The target is a single-stranded DNA-binding protein from Selenomonas.

Target sequence: MNIWSGSGRLTKEPEVRYTKAGTCVCRLNIAVDDGYGEKKQTYFLPVTVWDKFGEVCSRSLVKGQKVTIAGKIAQHSYEKDGMKRSAIEIIAREVEFGEKPKGYTGSMDDDGREIPGHIVSDDDIPF

Starting nanobody, numbered sequentially along the chain: QVQLQESGGGLVQAGGSLRLSCAASGQTDSIYLMGWFRQAPGKEREFVALINFYNDRTYYADSVQGRFTISRDNAETTVYLQMNSLKPEDTAVYYCAANAFDPDDWDLDMNYWGQGTQVTVSS

Structure prediction before any mutation:
Amino acid sequence: MNIWSGSGRLTKEPEVRYTKAGTCVCRLNIAVDDGYGEKKQTYFLPVTVWDKFGEVCSRSLVKGQKVTIAGKIAQHSYEKDGMKRSAIEIIAREVEFGEKPKGYTGSMDDDGREIPGHIVSDDDIPF
Amino acid sequence: QVQLQESGGGLVQAGGSLRLSCAASGQTDSIYLMGWFRQAPGKEREFVALINFYNDRTYYADSVQGRFTISRDNAETTVYLQMNSLKPEDTAVYYCAANAFDPDDWDLDMNYWGQGTQVTVSS
Repeated sequence: MNIWSGSGRLTKEPEVRYTKAGTCVCRLNIAVDDGYGEKKQTYFLPVTVWDKFGEVCSRSLVKGQKVTIAGKIAQHSYEKDGMKRSAIEIIAREVEFGEKPKGYTGSMDDDGREIPGHIVSDDDIPF
Repeated sequence: QVQLQESGGGLVQAGGSLRLSCAASGQTDSIYLMGWFRQAPGKEREFVALINFYNDRTYYADSVQGRFTISRDNAETTVYLQMNSLKPEDTAVYYCAANAFDPDDWDLDMNYWGQGTQVTVSS
């Protein structure tokens, strides 16, 4: 069983790239708080969102926006400067769009789909 | 470092089948995307098929959809391309390619390439 879920806020705008197949890959960098008061810890986690699911996230989410994510953890080993290192990323299955940051004018006056509580899922990813 | 080794190419008559294999070695736990590209003489290299290692989703060029199937071996970092109903226009050098994780260079250009294997489909 490989399950991660959590809520956080985007630390920057969604980043988007496309594979040679034309498939979207969206990176969400989120800050996740654990605890409160003087014992609060903040974790900065990279979240990867694939395919059409990633396209929706990239055009709908903005810096500072709250999200709730369900997915799994992937860990990678790599070398840098002759040293073996590892890094993790969250592979999202479901992203719930939360409230936009204060001062956001709600540029949803166009025909966008940026409504609070909108849930996007990737029904093709098994758990 | 990741190294890719293709096999399975050859000569086949139109309507026939071939199965290509690509074995990866080295730091293979960093691979998240693998697949196949091809290049016919005088043409640009073109996408054929990809498989996403995170979710096993597969992607195909329109020209091969329904005829080619990409798959992988869960026990080893090996991908396969089953090519059915082959046509003369499928004649090309087929290259295995992979993306491997790099935290300092997040782009989706294929990082690693095999040497290529020739597929020739005769009329």

All structures and outcomes here are computed predictions, untested by experiment.

Our model suggests that changing the binder's Tyr32 to Arg, in CDR1, enhances recognition of the target. Both side chains pack on target Trp50, but the arginine brings a positive charge near target Arg27. The binder's Leu108 gains contact with Trp50, while its Leu33, Leu50 and Asn52 lose some packing. These shifts do not readily explain the gain. The mutant becomes the reference, the best design so far.

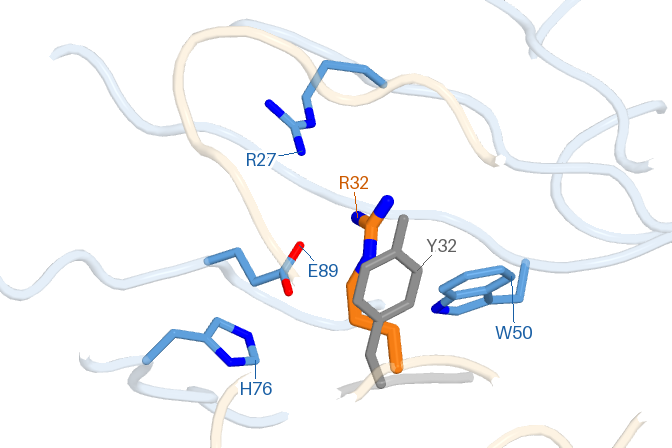
Tyr32 to Arg near target Arg27 and Trp50, with the old side chain gray, the new one orange and target residues blue. In every panel, a dashed line is a polar contact in that particular model; the discussion ignores those that don't recur across predictions.

There is reason to expect that Trp106 to Phe with Leu108 to Ala, both in CDR3, makes binding stronger. Phenylalanine keeps the tryptophan's contacts with target Arg17, Val25 and Arg27, and adds Glu15, Cys26 and a backbone hydrogen bond to Arg17. Alanine retains only target Thr19 from leucine's broad patch. Smaller side chains may let the loop settle closer to the target's strands, though neither can be credited alone. Both are kept.

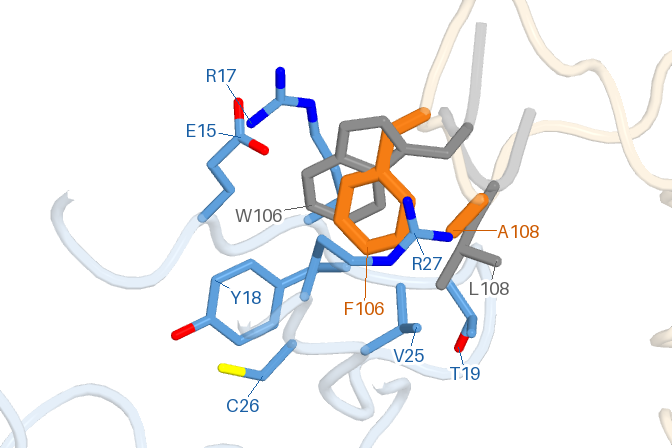
Trp106 to Phe and Leu108 to Ala beside target Arg17, Thr19, Val25 and Arg27.

With Asn52 to Ile, in CDR2, the binder is predicted to bind far more weakly than the reference. Isoleucine packs on target Trp50, which asparagine only grazes, but the binder's Tyr54 loses its hydrogen bonds to target His76 and Glu89. The branched side chain may disturb the loop, so the added packing comes at a price. Asn52 stays.

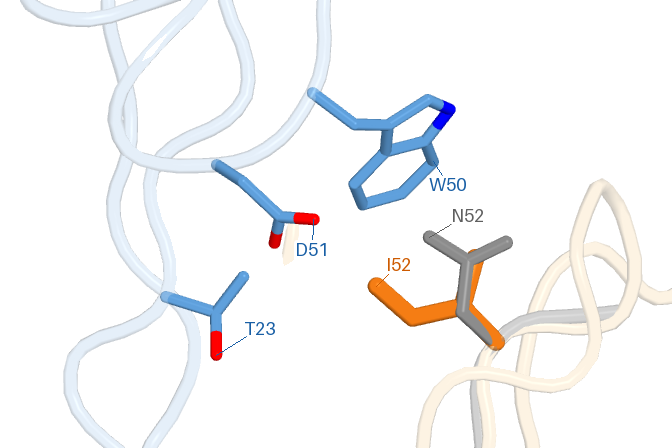
Asn52 to Ile beside target Trp50 and Asp51.

Our model suggests that Arg32 to Glu has little effect on recognition. Glutamate still packs on target Trp50, although it now lies near the like charge of target Glu89, and the binder's Pro103 picks up target Ala87. With both a basic and an acidic target residue nearby, neither charge may have a clear advantage here. The reference keeps Arg32.

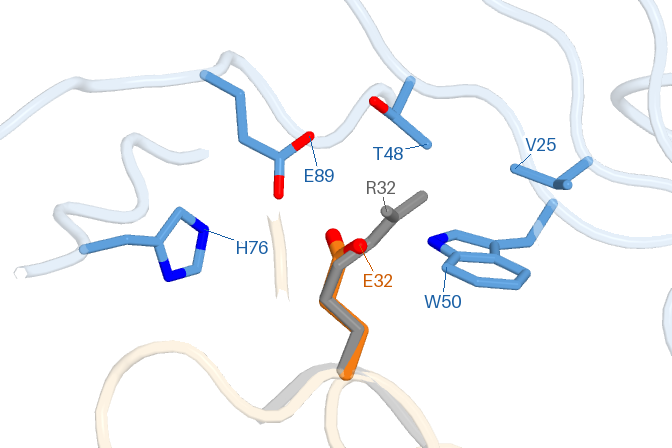
Arg32 to Glu near target Trp50 and Glu89.

There is reason to expect that Leu33 to Asn, in CDR1, makes binding much weaker. Leucine packs on target Thr19 and Trp50, whereas asparagine hardly reaches Trp50. The binder's Arg32 gains a salt bridge to target Glu89, and its Arg57 loses one to target Asp122. A short polar side chain is probably a poor partner for the tryptophan ring, and the substitution is dropped.

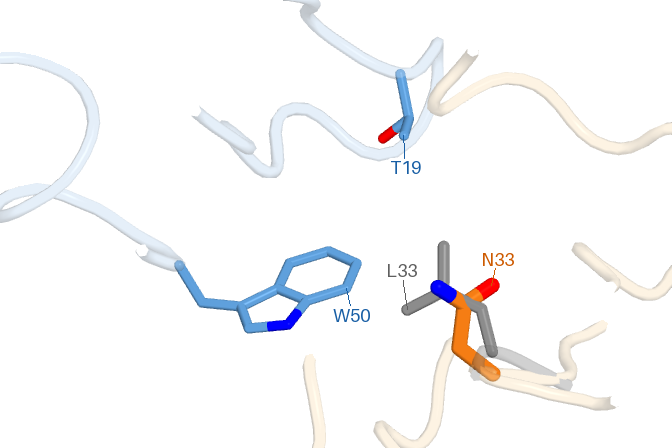
Leu33 to Asn beside target Thr19 and Trp50.

The mutant carrying Leu33 to Gly is predicted to bind far more weakly than the reference. It cannot be placed reliably on the target, so there are no new contacts to read. Glycine removes the side chain that meets target Thr19 and Trp50, supporting the inference that this position needs nonpolar bulk. Leu33 stays.

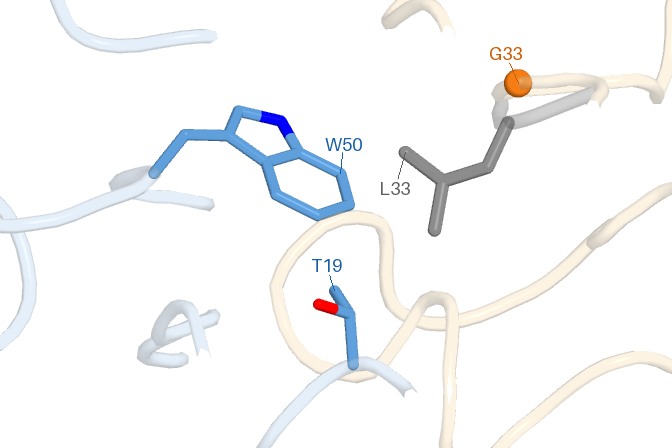
Leu33 to Gly, overlaid on the earlier design's pose, beside target Thr19 and Trp50.

Our model suggests that Ser30 to Gly in CDR1, with Arg57 to Leu in CDR2, greatly hinders recognition. Position 30 only brushes the target in either form. Arginine, however, forms salt bridges with target Asp51 and Asp122 and a hydrogen bond to the Asp122 backbone, while leucine merely rests on Asp51. The binder's Asn55 gains a hydrogen bond to Asp51, but losing the charge beside an acidic patch is a plausible cause, and glycine's flexibility may contribute. Neither is kept.

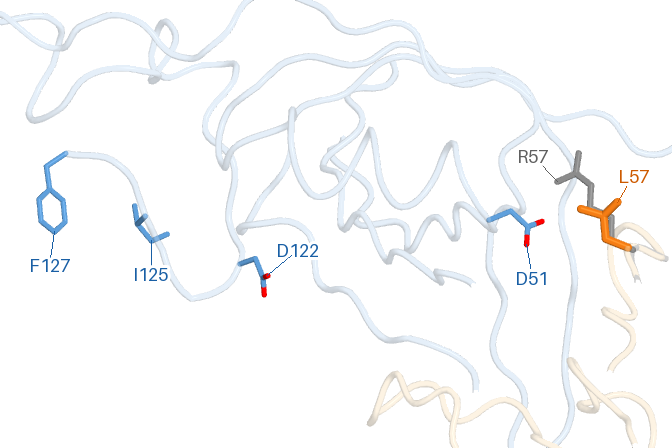
Arg57 to Leu near target Asp51 and Asp122.

There is reason to expect that Ala108 to Gly makes binding weaker. Alanine packs on target Thr19, while glycine only skims Thr19 and Val25. The binder's Phe106 also loses its backbone hydrogen bond to target Arg17. Even a methyl group may help hold this stretch of CDR3 in place, and the reference retains it.

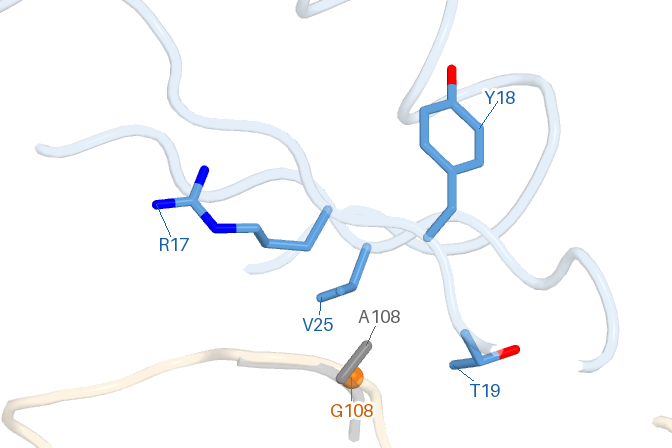
Ala108 to Gly near target Arg17, Thr19 and Val25.

With Asn55 to Thr in CDR2, and Asn99 to Leu and Asp105 to Asn in CDR3, the binder is predicted to bind more strongly than the reference. Thr55 and Leu99 make only glancing contact with target Trp50, and position 105 has no lasting contact before or after. Elsewhere, the binder's Arg32 gains a salt bridge to target Glu89, and its Ala108 extends onto target Arg17 and Tyr18. The benefit may be indirect, through loop shape, and cannot be assigned to one substitution. All three are carried forward.

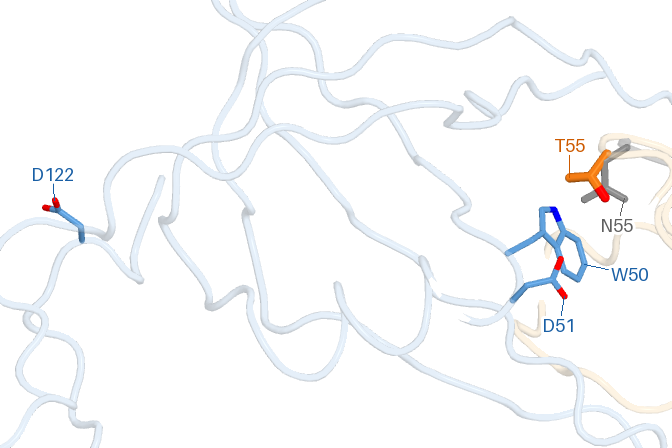
Asn55 to Thr near target Trp50, Asp51 and Asp122.

Our model suggests that Asp29 to Asn, Asn52 to Gln and Phe101 to Arg together severely hinder recognition. In the reference, Asp29 in CDR1 hydrogen-bonds with target His76 and Ser77, Asn52 packs on target Trp50, and Phe101 in CDR3 lies against target His76, Tyr78 and Ala87. The mutant has no dependable binding pose. With all three loops altered at once, the cause cannot be singled out, and the set is discarded.

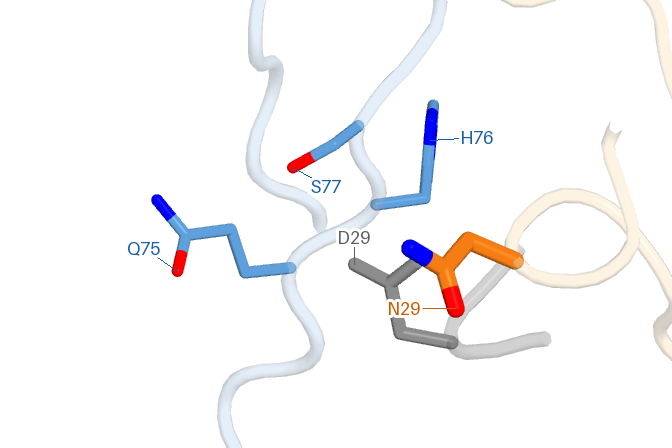
Asp29 to Asn beside target His76 and Ser77.

There is reason to expect that Arg32 to Tyr, restoring the starting residue, makes binding stronger. The salt bridge to target Glu89 goes, but so does the like-charge pairing with target Arg27. Tyrosine packs on target Trp50, His76 and Glu89 and hydrogen-bonds to Glu89, although the binder's Tyr54 gives up its Trp50 packing and its hydrogen bonds to target Lys72 and His76. Arginine was favored in the starting design, so the preference seems to depend on the surrounding substitutions, which may now let the ring reach further. This mutant becomes the reference.

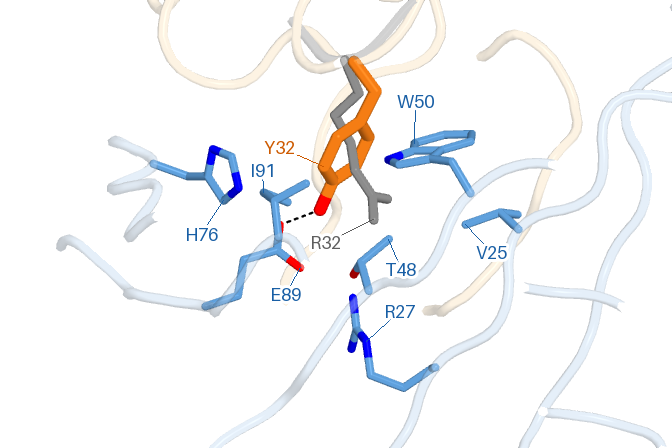
Arg32 to Tyr among target Arg27, Trp50, His76 and Glu89.

The mutant combining Asp29 to Tyr, Leu33 to Ile and Phe106 to Gly is predicted to bind far more weakly than the reference. Tyr29 loses the aspartate's hydrogen bonds to target His76 and Ser77, while Ile33 still packs on target Trp50. Gly106 vacates the patch formed by target Glu15, Arg17, Val25, Cys26 and Arg27, and loses the backbone hydrogen bond. Either lost anchor could account for the decline, and none of the substitutions is kept.

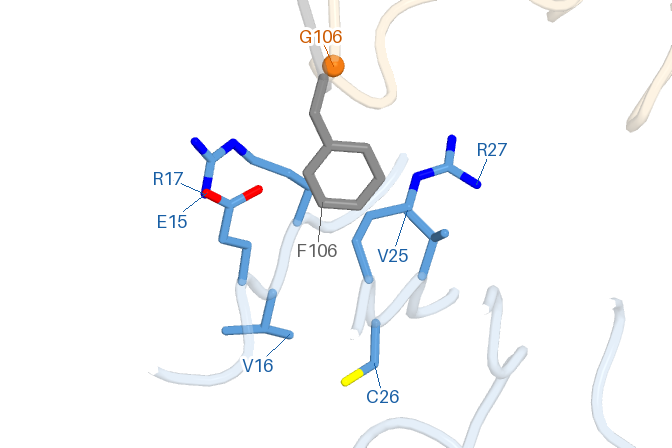
Phe106 to Gly over target Glu15, Arg17, Val25, Cys26 and Arg27.

Our model suggests that Leu33 to Gln, Tyr59 to Ile and Phe101 to Leu together greatly hinder recognition. No trustworthy arrangement of the complex emerges. In the reference, Tyr59 in CDR2 packs on target Ala21, Thr23 and Asp51 and hydrogen-bonds to Asp51, a bond isoleucine's side chain cannot make. The mutant also puts a polar group at 33 and removes the ring at 101, so the blame cannot be divided. The reference stands.

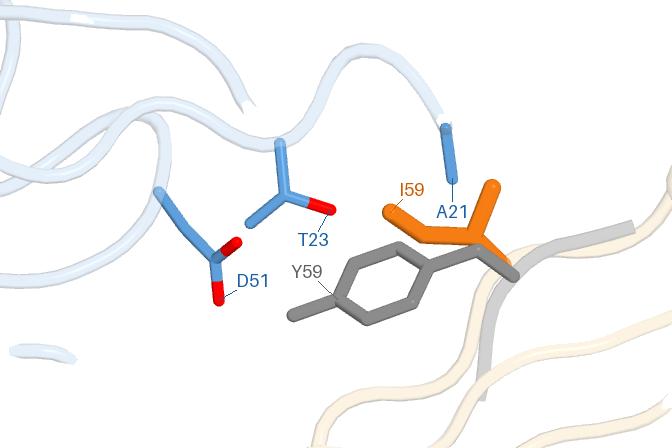
Tyr59 to Ile near target Ala21, Thr23 and Asp51.

There is reason to expect that Ser30 to Val with Phe101 to His makes binding weaker. Valine gains packing on target His76, but histidine keeps only His76, losing phenylalanine's contacts with target Tyr78 and Ala87. The binder's Asp29 also loses a hydrogen bond to target Ser77. A smaller, more polar ring may cover this surface less well, or valine may unsettle CDR1. Both are dropped.

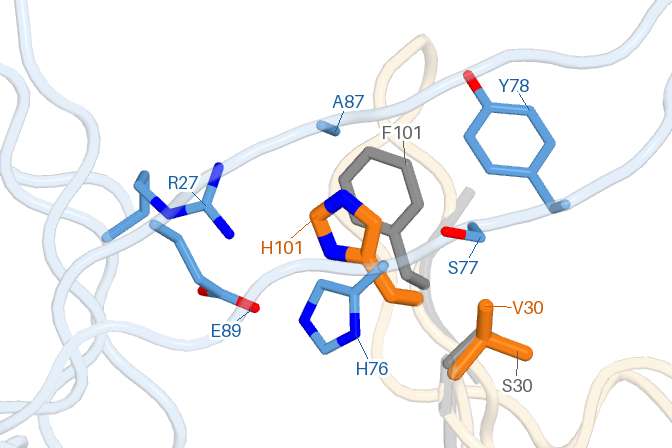
Phe101 to His and Ser30 to Val near target His76, Ser77, Tyr78 and Ala87.

With Tyr54 to Phe and Ala108 to Pro, the binder is predicted to bind far more weakly than the reference. Phe54 keeps target Ala74 and Ile91 and adds His76, while Pro108 meets target Arg17, Tyr18 and Thr19 just as alanine does. The contacts do not explain the decline, though proline's constrained backbone or the missing hydroxyl might matter. Neither is adopted.

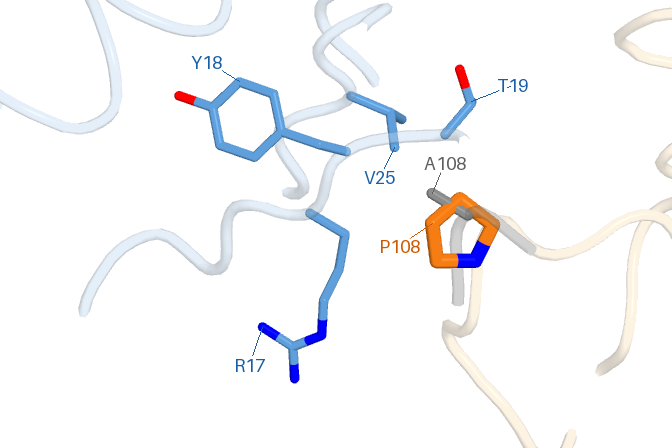
Ala108 to Pro beside target Arg17, Tyr18 and Thr19.

Our model suggests that Tyr59 to Ser hinders recognition. Serine only grazes target Thr23, losing the packing on target Ala21 and Asp51 and the hydrogen bond to Asp51. A hydroxyl apparently helps here only when the side chain is long enough to deliver it. Tyr59 stays.

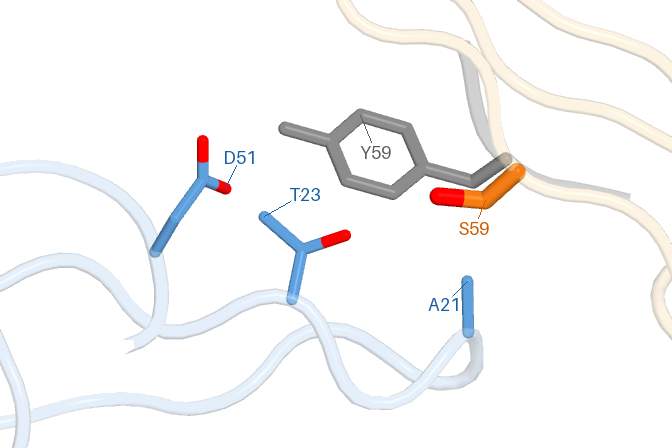
Tyr59 to Ser near target Ala21, Thr23 and Asp51.

The best design overall is the reference obtained by restoring Tyr32. It differs from the start by Asn55 to Thr, Asn99 to Leu, Asp105 to Asn, Trp106 to Phe and Leu108 to Ala, and is predicted to bind far better, with a confidently modelled interface.

Final sequence: QVQLQESGGGLVQAGGSLRLSCAASGQTDSIYLMGWFRQAPGKEREFVALINFYTDRTYYADSVQGRFTISRDNAETTVYLQMNSLKPEDTAVYYCAALAFDPDNFDADMNYWGQGTQVTVSS

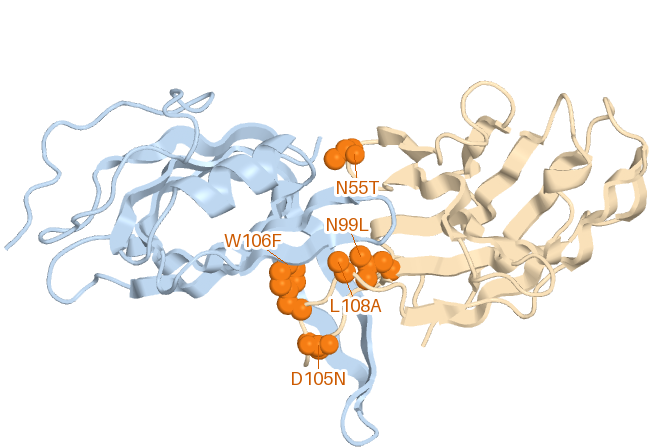
The final complex, with the target pale blue, the binder pale orange and side chains that differ from the start as orange spheres.

The predictions favor a binder that surrounds target Trp50 with leucine at 33, asparagine at 52 and, in the final setting, a tyrosine at 32 that also reaches target Glu89. They favor phenylalanine at 106 with a small alanine at 108 against the target surface around Arg17, Thr19 and Val25. Target Asp51 is best met by a positive charge at 57 and tyrosine's ring and hydroxyl at 59. Along target His76 to Tyr78, they favor a hydrogen-bonding aspartate at 29 and phenylalanine at 101, with Tyr54 nearby on target Ala74 and Ile91. Support for positions 29, 54, 57, 101 and 106 comes from combined substitutions and is less certain.

The predictions argue against asparagine or glycine at 33, isoleucine at 52, glycine at 108 and serine at 59. They also caution against adding packing at the expense of neighboring contacts, and against assuming that a residue favored in one design stays favored once the loops around it change.